The target was acyl-CoA thioester hydrolase/thioesterase-3 from Bacillaceae.

Target sequence: MITYTEVEVKEEDIDEVGHVNNSVFVTYLEKGRGHWYREAGLSFADMAEQNLGTVVVRLDISFQKEARLGEQLRIKTKPVKIGRKSFTFEQTIMNEKEEGILEGTVVNVMFDKEARKSTAIAKEIIQCFP

Starting antibody Fv, with each chain numbered sequentially: VH: QVQLVQSGAEVKKPGSSVKVSCKASGGSISNYTVHWVRQAPGQGLEWMGEIDLIRDRIDYNQRFKGRVTITADESTSTAYMELSSLRSEDTAVYYCARNGYTSIWFEIAIWGQGTLVTVSS VL: DIVMTQTPLSLSVTPGQPASISCRSSQSLSLPGLNTDLHWYLQKPGQSPQLLIYEASNRASGVPDRFSGSGSGTDFTLKISRVEAEDVGVYYCMQALAYPLTFGQGTKLEIK

Here is the predicted structure of the unmutated complex.
């Protein structure tokens, strides 16, 4: 299952020179994953009700192009690898001109909030991986 | 106290199949993961696969190349492992094991007594 | 596959003396902010394996406090502060982070 998430660059997202800060791009990637989880039928709220969460344990990002105030960005979230307790997305951010802003690989681990331990991947996530 | 009770020892010919049962007594296999681990004579432990009954997920060690089938019957609290196309090197003790309580134990905490499978011509 | 390498493969110890067993993984088993998926088992002669240490350093219920586990990343250690006759058997480390789950080769502990 692949999702596309729209975000608009806002005033709070930019630095003094009018560019999106690199840390803000990481936040956009999280919004993309949040959308993907909702489409899988396991929103962050659903996870919380089950004492589940996700932890990002590896983030490999290539920043390719700047983004500026008011730009419309599209985050693609693609599931690419599923393990025993970990699962991996490839995520990209593109602008309205379909130019690549960012490419990344995000490794997530399923987390049991009550036990505070890694745990097996939720069924809803498993079912949406190839 | 949960106990895993396995079926008795078996003697098999090469090319046949064996199906080992593992029954939970004083507890359940529902909401847990059941593992299968084997041990050839004088050798170490080898993980064969697992069945996660919460997530409906089964995963096998690829070294067995599709010869292993793991199933469960939750109504009888019994897991099964079937190994097909048996070879002499499949002579081993076969263990089932269950994860412990999620708040204390996650991994391979409770073990069955083992089932000796002997493959000979 | 994550390869688990134990040293030594055999250990002969005088009763009352300490013992130490090393386990090394081919990949890190420690993730930032998460538990370590490394576990230790003892198989006494003629018995099924039993859990000793879970998540690198936690003793299982009923395990004497002379057993301790430590380590992170790729390097782990099981220590017995004072070996007793009942400690005889084969010790295995096991990783449960990734498929397939893998054990070390085992370390046979004997009494001199």
């Amino acid at each position: 299952m692949i999702t596309y998430t729209e975000v608009e660059v806002k005033e709070e997202d930019i630095d003094e020179v009018g560019h999106v800060n690199n840390s803000v791009f990481v936040t956009y990637l999280e919004k993309g994953r949040g959308h993907w989880y909702r489409e899988a039928g396991l929103s962050f709220a659903d996870m919380a009700e089950q004492n589940l969460g996700t932890v990002v344990v590896r983030l490999d990002i290539s920043f390719q192009k700047e983004a500026r105030l008011g730009e419309q960005l599209r985050i693609k979230t693609k599931p690419v690898k599923i393990g025993r307790k970990s699962f991996t997305f490839e995520q990209t951010i593109m602008n309205e001109k379909e130019e690549g802003i960012l490419e990344g690989t995000v490794v997530n681990v399923m987390f049991d909030k009550e036990a505070r331990k890694s745990t097996a991947i939720a069924k809803e996530i498993i079912q949406c991986f190839p | 106290q949960v106990q895993l009770v396995q079926s008795g020892a078996e003697v098999k010919k090469p090319g046949s199949s064996v199906k080992v049962s593992c029954k939970a007594s004083g507890g359940s296999i529902s909401n847990y993961t059941v593992h299968w681990v084997r041990q050839a004579p004088g050798q170490g432990l080898e993980w064969m696969g697992e069945i996660d009954l919460i997530r409906d997920r089964i995963d096998y060690n690829q070294r067995f190349k599709g010869r292993v089938t793991i199933t469960a019957d939750e109504s009888t609290s019994t897991a099964y492992m079937e190994l097909s196309s048996l070879r002499s090197e499949d002579t081993a003790v076969y263990y089932c094991a269950r994860n412990g309580y999620t708040s204390i134990w996650f991994e391979i905490a409770i073990w069955g007594q083992g089932t000796l499978v002997t493959v000979s011509s | 596959d994550i390869v688990m390498t134990q040293t030594p493969l055999s250990l002969s110890v005088t009763p009352g003396q300490p013992a130490s067993i090393s386990c090394r993984s081919s990949q890190s088993l420690s993730l930032p902010g998460l538990n370590t998926d490394l576990h230790w088992y003892l198989q006494k002669p003629g018995q099924s394996p039993q859990l000793l240490i879970y998540e690198a350093s936690n003793r299982a219920s009923g395990v004497p406090d002379r057993f301790s586990g430590s380590g992170s990343g790729t390097d782990f250690t099981l220590k017995i502060s004072r070996v007793e006759a009942e400690d005889v058997g084969v010790y295995y480390c096991m990783q449960a982070l990734a498929y397939p789950l893998t054990f070390g080769q085992g370390t046979k502990l004997e009494i001199k």

Every structure and every verdict on binding came from a computed prediction of the interface, not from measurement.

## Mutant 1: heavy position 50

The substitution was E to Q at heavy position 50, in CDR-H2, where glutamate formed a salt bridge with target R84. The mutant was predicted to bind worse, so the starting design remained the template.

Glutamine made no stable target contact, and light L101 also lost its packing against R84. Because glutamine keeps roughly the shape of glutamate, the missing negative charge was the likely cause.

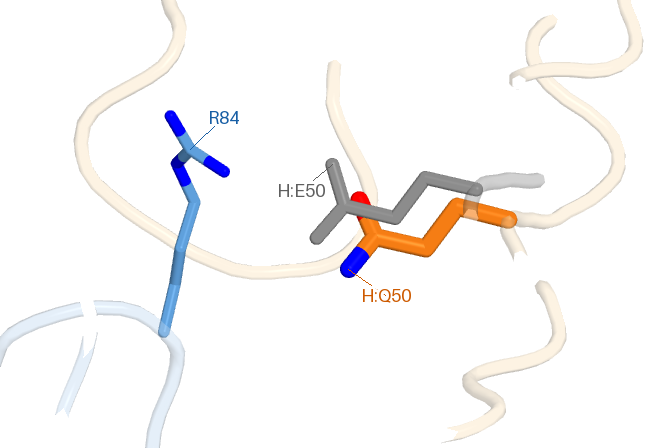
E to Q at heavy position 50 near target R84, with the old side chain in gray, the new one in orange and the target in blue. The close-ups each come from a single predicted structure, whose polar contacts are dashed; some don't hold up in repeat predictions, and the text doesn't count them.

## Mutant 2: heavy positions 35, 104 and 106

This mutant combined H to E at heavy position 35 (CDR-H1) with I to S at position 104 and F to D at position 106 (both CDR-H3). The histidine had grazed target R84, the isoleucine had grazed target K117, and the phenylalanine had rested against target A115 and K117. The predicted effect was positive, and the mutant became the template.

Heavy E35 formed a salt bridge with target R84, heavy D106 paired with target R84 and K85, and heavy S104 had no consistent partner. Heavy W105 settled against target R84, K85 and T119. Meanwhile, heavy E107 lost its bridge to R84, and heavy R55 lost its hydrogen bonds to the backbone of target A120 and I121. Adding acids around the basic loop probably outweighed these losses, although no substitution was tested alone.

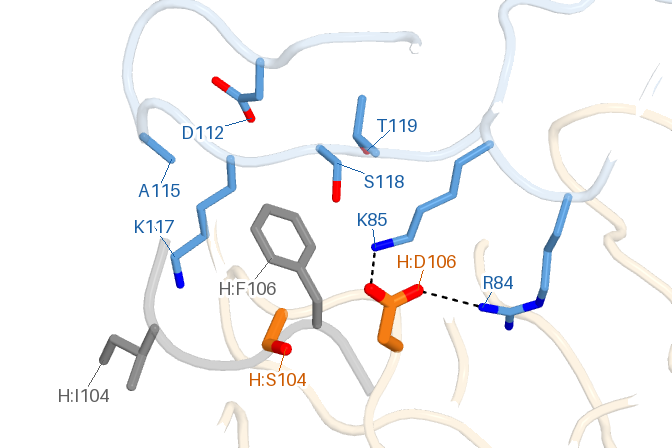
F to D at heavy position 106 and I to S at heavy position 104, with target residues including R84, K85, A115 and K117.

## Mutant 3: heavy position 54

I to D at heavy position 54 replaced a CDR-H2 residue that only brushed target K123. Predicted binding was essentially unchanged, and the template was kept.

Aspartate was just as marginal a contact and formed no salt bridge. An acid apparently offered little unless it was placed to pair with the lysine.

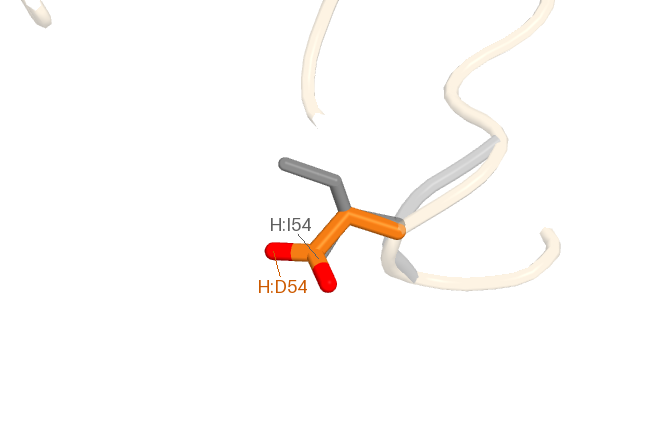
I to D at heavy position 54, with no target residue close enough to be drawn.

## Mutant 4: light positions 35, 37 and 55

The light chain received N to Y at position 35 and D to F at position 37 (both CDR-L1), and E to D at position 55 (CDR-L2). The asparagine had packed against target K117 and hydrogen-bonded to target S118, while light D37 and E55 had formed salt bridges with target K85 and K117, respectively. The mutant was predicted to bind far worse and was dropped.

The complex could not be modelled reliably, so the new contacts were unknown. Bulky rings in polar sites and a shorter acid could have disrupted this network, but their separate effects were unresolved.

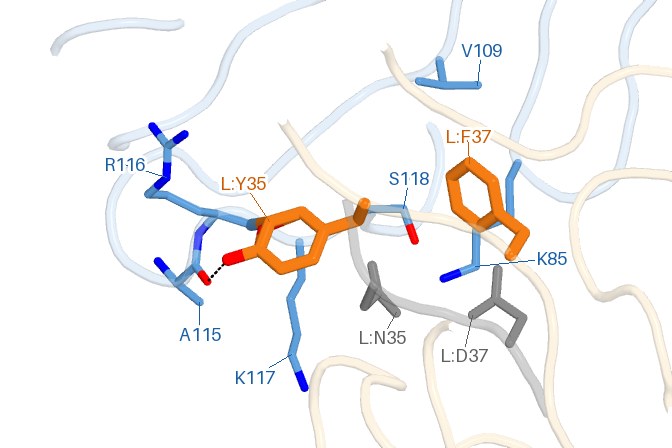
N to Y at light position 35 and D to F at light position 37, with target residues including K85, K117 and S118.

## Mutant 5: light position 99

Light Y99, in CDR-L3, lay against target G83 and R84. Changing Y to W at this position was expected to hurt, and tyrosine was retained.

Tryptophan touched the same residues. Elsewhere, heavy D56 lost its packing against target K123, while heavy R55 and E107 gained contacts. These shifts gave no clear explanation, though the larger ring may have fitted the loop less well.

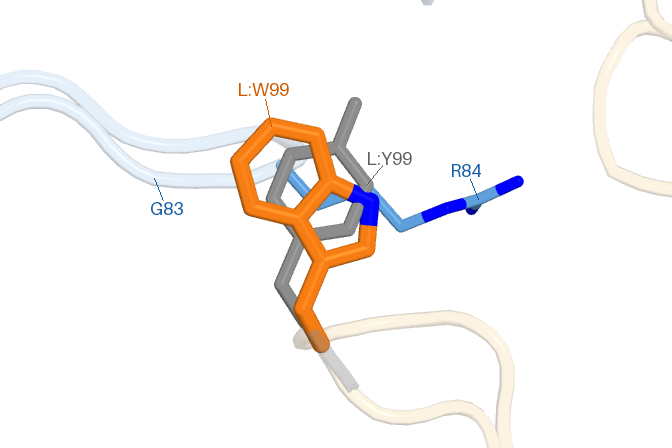
Y to W at light position 99, beside target G83 and R84.

## Mutant 6: heavy position 57

R to K at heavy position 57, in CDR-H2, replaced an arginine that hydrogen-bonded to the backbone of target G83 and packed against target I126. The predicted effect was negative, leaving the template unchanged.

Lysine kept the I126 contact but lost the hydrogen bond, and heavy D56 again lost its packing against target K123. Since the charge was conserved, the reach and bonding geometry of arginine probably mattered.

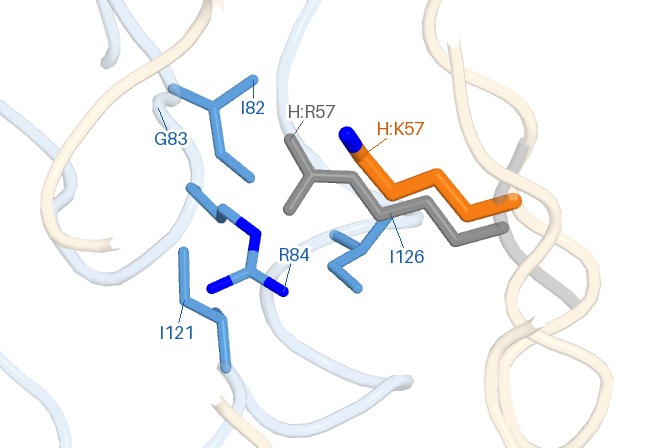
R to K at heavy position 57, with target residues including G83 and I126.

## Mutant 7: heavy position 55

Heavy R55, also in CDR-H2, rested against target A120. With R to Q at position 55, the antibody was predicted to bind worse, and the substitution was not kept.

Glutamine still touched A120, and it added packing against target I126 and a hydrogen bond to the backbone of target I121. Its own contacts therefore did not explain the result. Neighbouring heavy D56 lost its packing against target K123, which may have contributed.

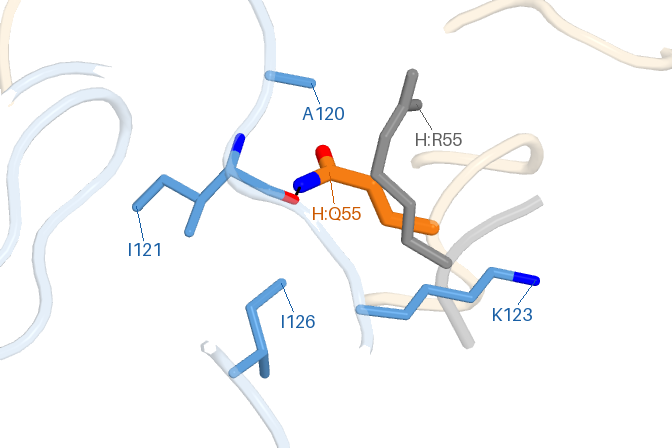
R to Q at heavy position 55, with target A120, I121, K123 and I126.

## Mutant 8: light position 99

Y to N at light position 99 removed the ring that lay against target G83 and R84. This was expected to hurt, so the template kept its tyrosine.

Asparagine touched R84 and hydrogen-bonded to it, but no longer packed against G83. Light L31 also lost contact with target V57. Taken with the tryptophan result, this suggested that tyrosine fitted the loop better than either the larger or the smaller replacement.

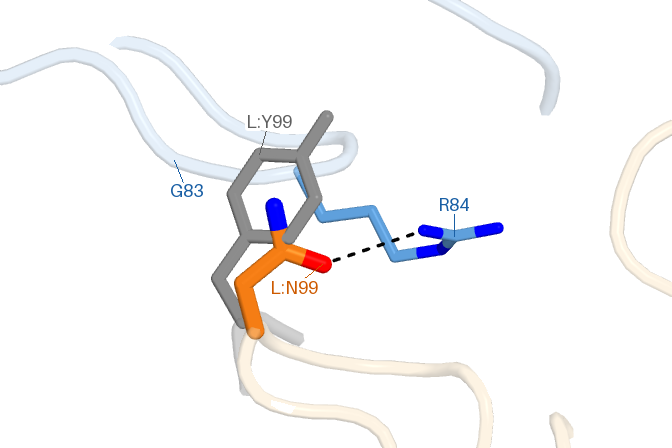
Y to N at light position 99, beside target G83 and R84.

## Mutant 9: light position 97

The substitution was L to H at light position 97, a CDR-L3 residue in glancing contact with target R84 and K85. The predicted effect was neutral, and leucine stayed.

Histidine was equally peripheral, which probably accounted for the tolerance. Heavy D106 lost its bridge to target R84 and heavy R57 its packing against target I126, without an evident net cost.

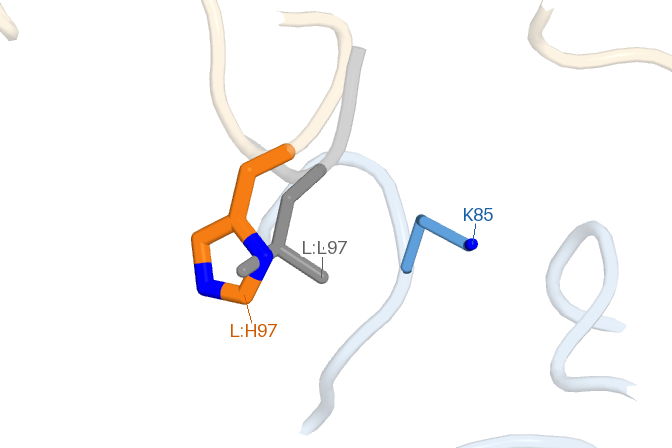
L to H at light position 97, near target K85.

## Mutant 10: light position 98

Light A98 in CDR-L3 only skimmed target R84. A to T at this position was expected neither to help nor to hurt, and it was not carried forward.

Threonine also stayed at the edge of R84, so its extra atoms apparently found little to engage. Elsewhere, light P32 replaced light L31 against target V57.

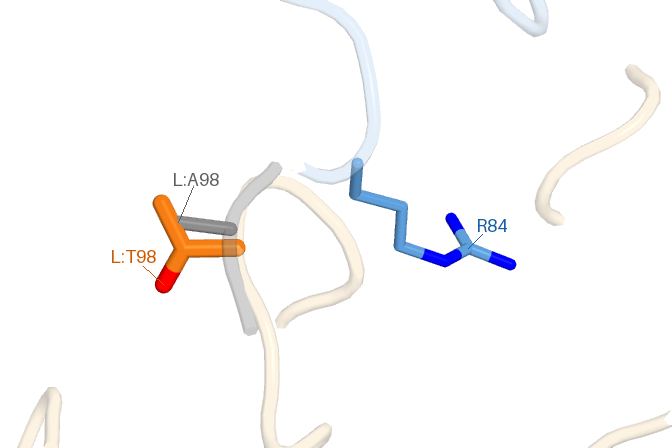
A to T at light position 98, near target R84.

## Mutant 11: light position 96

A to T at light position 96 altered a CDR-L3 residue whose backbone hydrogen-bonded to target R84. The mutant was predicted to bind better and became the template.

The backbone bond persisted, and no other contact changed to explain the gain. The branched threonine side chain may have steadied the loop.

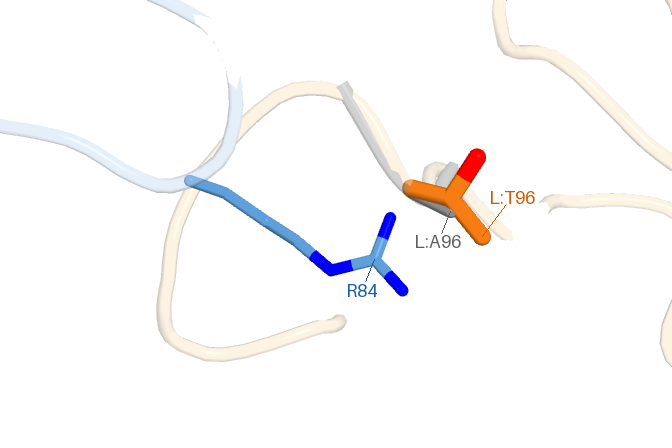
A to T at light position 96, beside target R84.

## Mutant 12: heavy positions 35 and 104, light position 35

E to H at heavy position 35 and S to I at heavy position 104 restored the starting residues, alongside N to D at light position 35. In the template, heavy E35 formed a salt bridge with target R84, and heavy S104 now hydrogen-bonded to target K117. Light N35 touched K117 and hydrogen-bonded to target S118. The predicted effect was strongly negative, and the template stood.

Heavy H35 scarcely reached R84, heavy I104 packed against target D112, and heavy W105 shifted from target R84, K85 and T119 to K117. Light D35 kept the asparagine's contacts and added a bridge to K85. The heavy-chain losses thus seemed the likelier cause, although they were not tested separately.

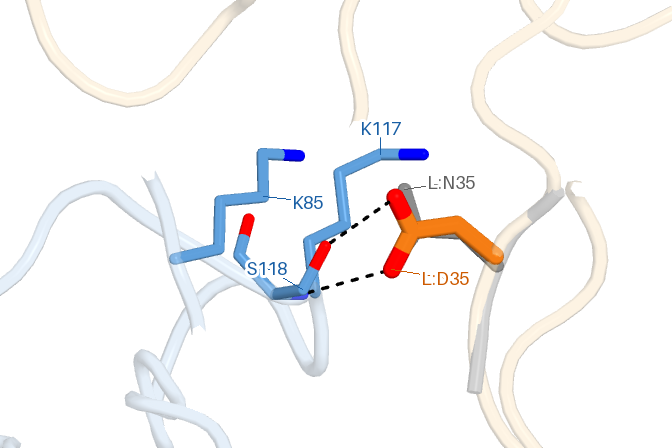
N to D at light position 35, with target K85, K117 and S118.

## Mutant 13: light position 32

P to G at light position 32 replaced a CDR-L1 proline with no consistent target contact. The substitution was expected to help and entered the template.

Glycine made only faint contact with target V57, hardly enough to explain the gain. Its backbone freedom may have eased the fit of the loop carrying light L31 and L34 against the hydrophobic target strands.

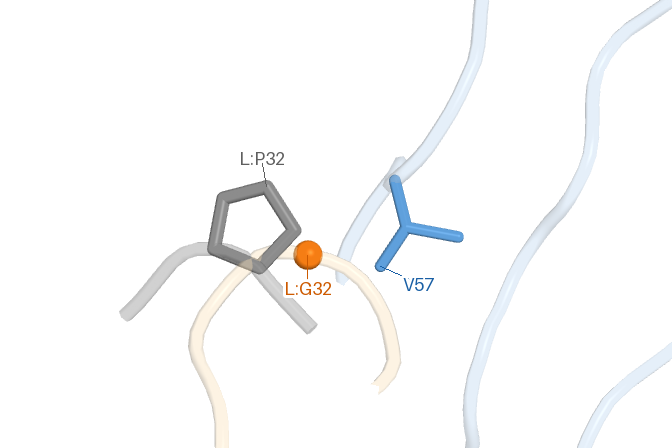
P to G at light position 32, near target V57.

## Mutant 14: light position 35

N to E at light position 35 replaced the asparagine that packed against target K117 and hydrogen-bonded to the backbone and side chain of target S118. The mutant was predicted to bind about as well as the template, which was retained.

Glutamate preserved those contacts and added a salt bridge with target K85. However, light L31 and L34 lost their packing against target V109, with L31 moving onto target V57. The gains and losses may have cancelled.

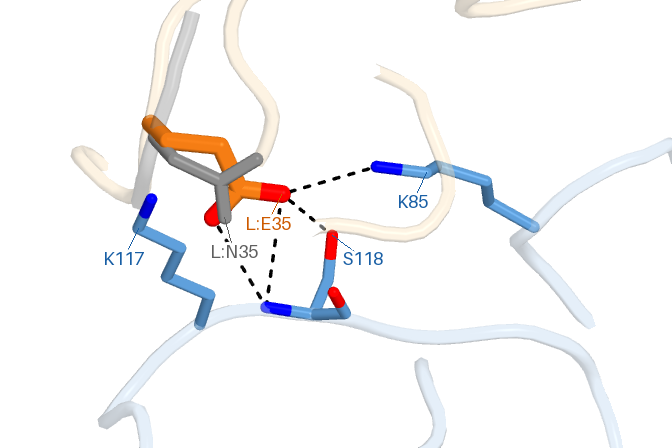
N to E at light position 35, with target K85, K117 and S118.

## The resulting design and its interface

Mutant 13 was the best design overall and was predicted to bind far better than the start. Its heavy chain carried H to E at position 35, I to S at 104 and F to D at 106. Its light chain carried P to G at position 32 and A to T at 96.

Final sequence: VH: QVQLVQSGAEVKKPGSSVKVSCKASGGSISNYTVEWVRQAPGQGLEWMGEIDLIRDRIDYNQRFKGRVTITADESTSTAYMELSSLRSEDTAVYYCARNGYTSSWDEIAIWGQGTLVTVSS VL: DIVMTQTPLSLSVTPGQPASISCRSSQSLSLGGLNTDLHWYLQKPGQSPQLLIYEASNRASGVPDRFSGSGSGTDFTLKISRVEAEDVGVYYCMQTLAYPLTFGQGTKLEIK

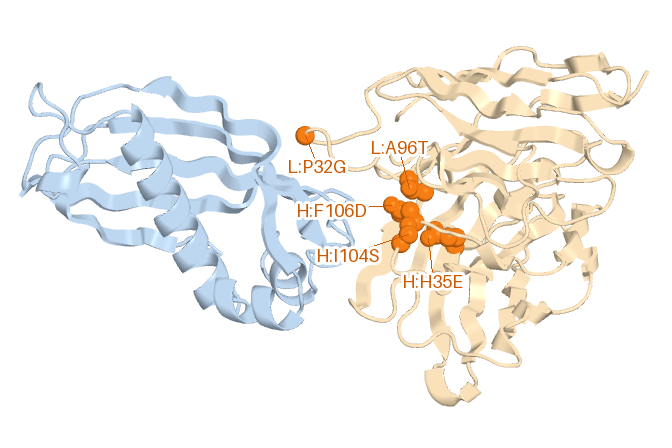
The final complex, with the target in pale blue, the antibody in pale orange and side chains that differ from the start as orange spheres.

The predictions favored acids placed directly against the target's basic residues: heavy E35, E50 and D106 around R84, heavy D106 and light D37 at K85, and light E55 at K117. Heavy W105 and light Y99 supplied aromatic packing on the R84 loop, while heavy R57 and the backbone of light T96 hydrogen-bonded to it. Light position 35 suited a polar partner for target S118, either asparagine or glutamate. Light L31 and L34 covered the hydrophobic patch at target V109 and F111, with glycine preferred to proline at light position 32. Heavy R55 and D56 engaged the region of target A120 and K123.

The predictions disfavored neutralizing heavy E50, exchanging heavy R55 for glutamine or R57 for lysine, and replacing light Y99 with tryptophan or asparagine. They also disfavored aromatic rings at light positions 35 and 37 combined with a shorter acid at light position 55. The substitutions tried at peripheral heavy position 54 and light positions 97 and 98 offered no predicted benefit.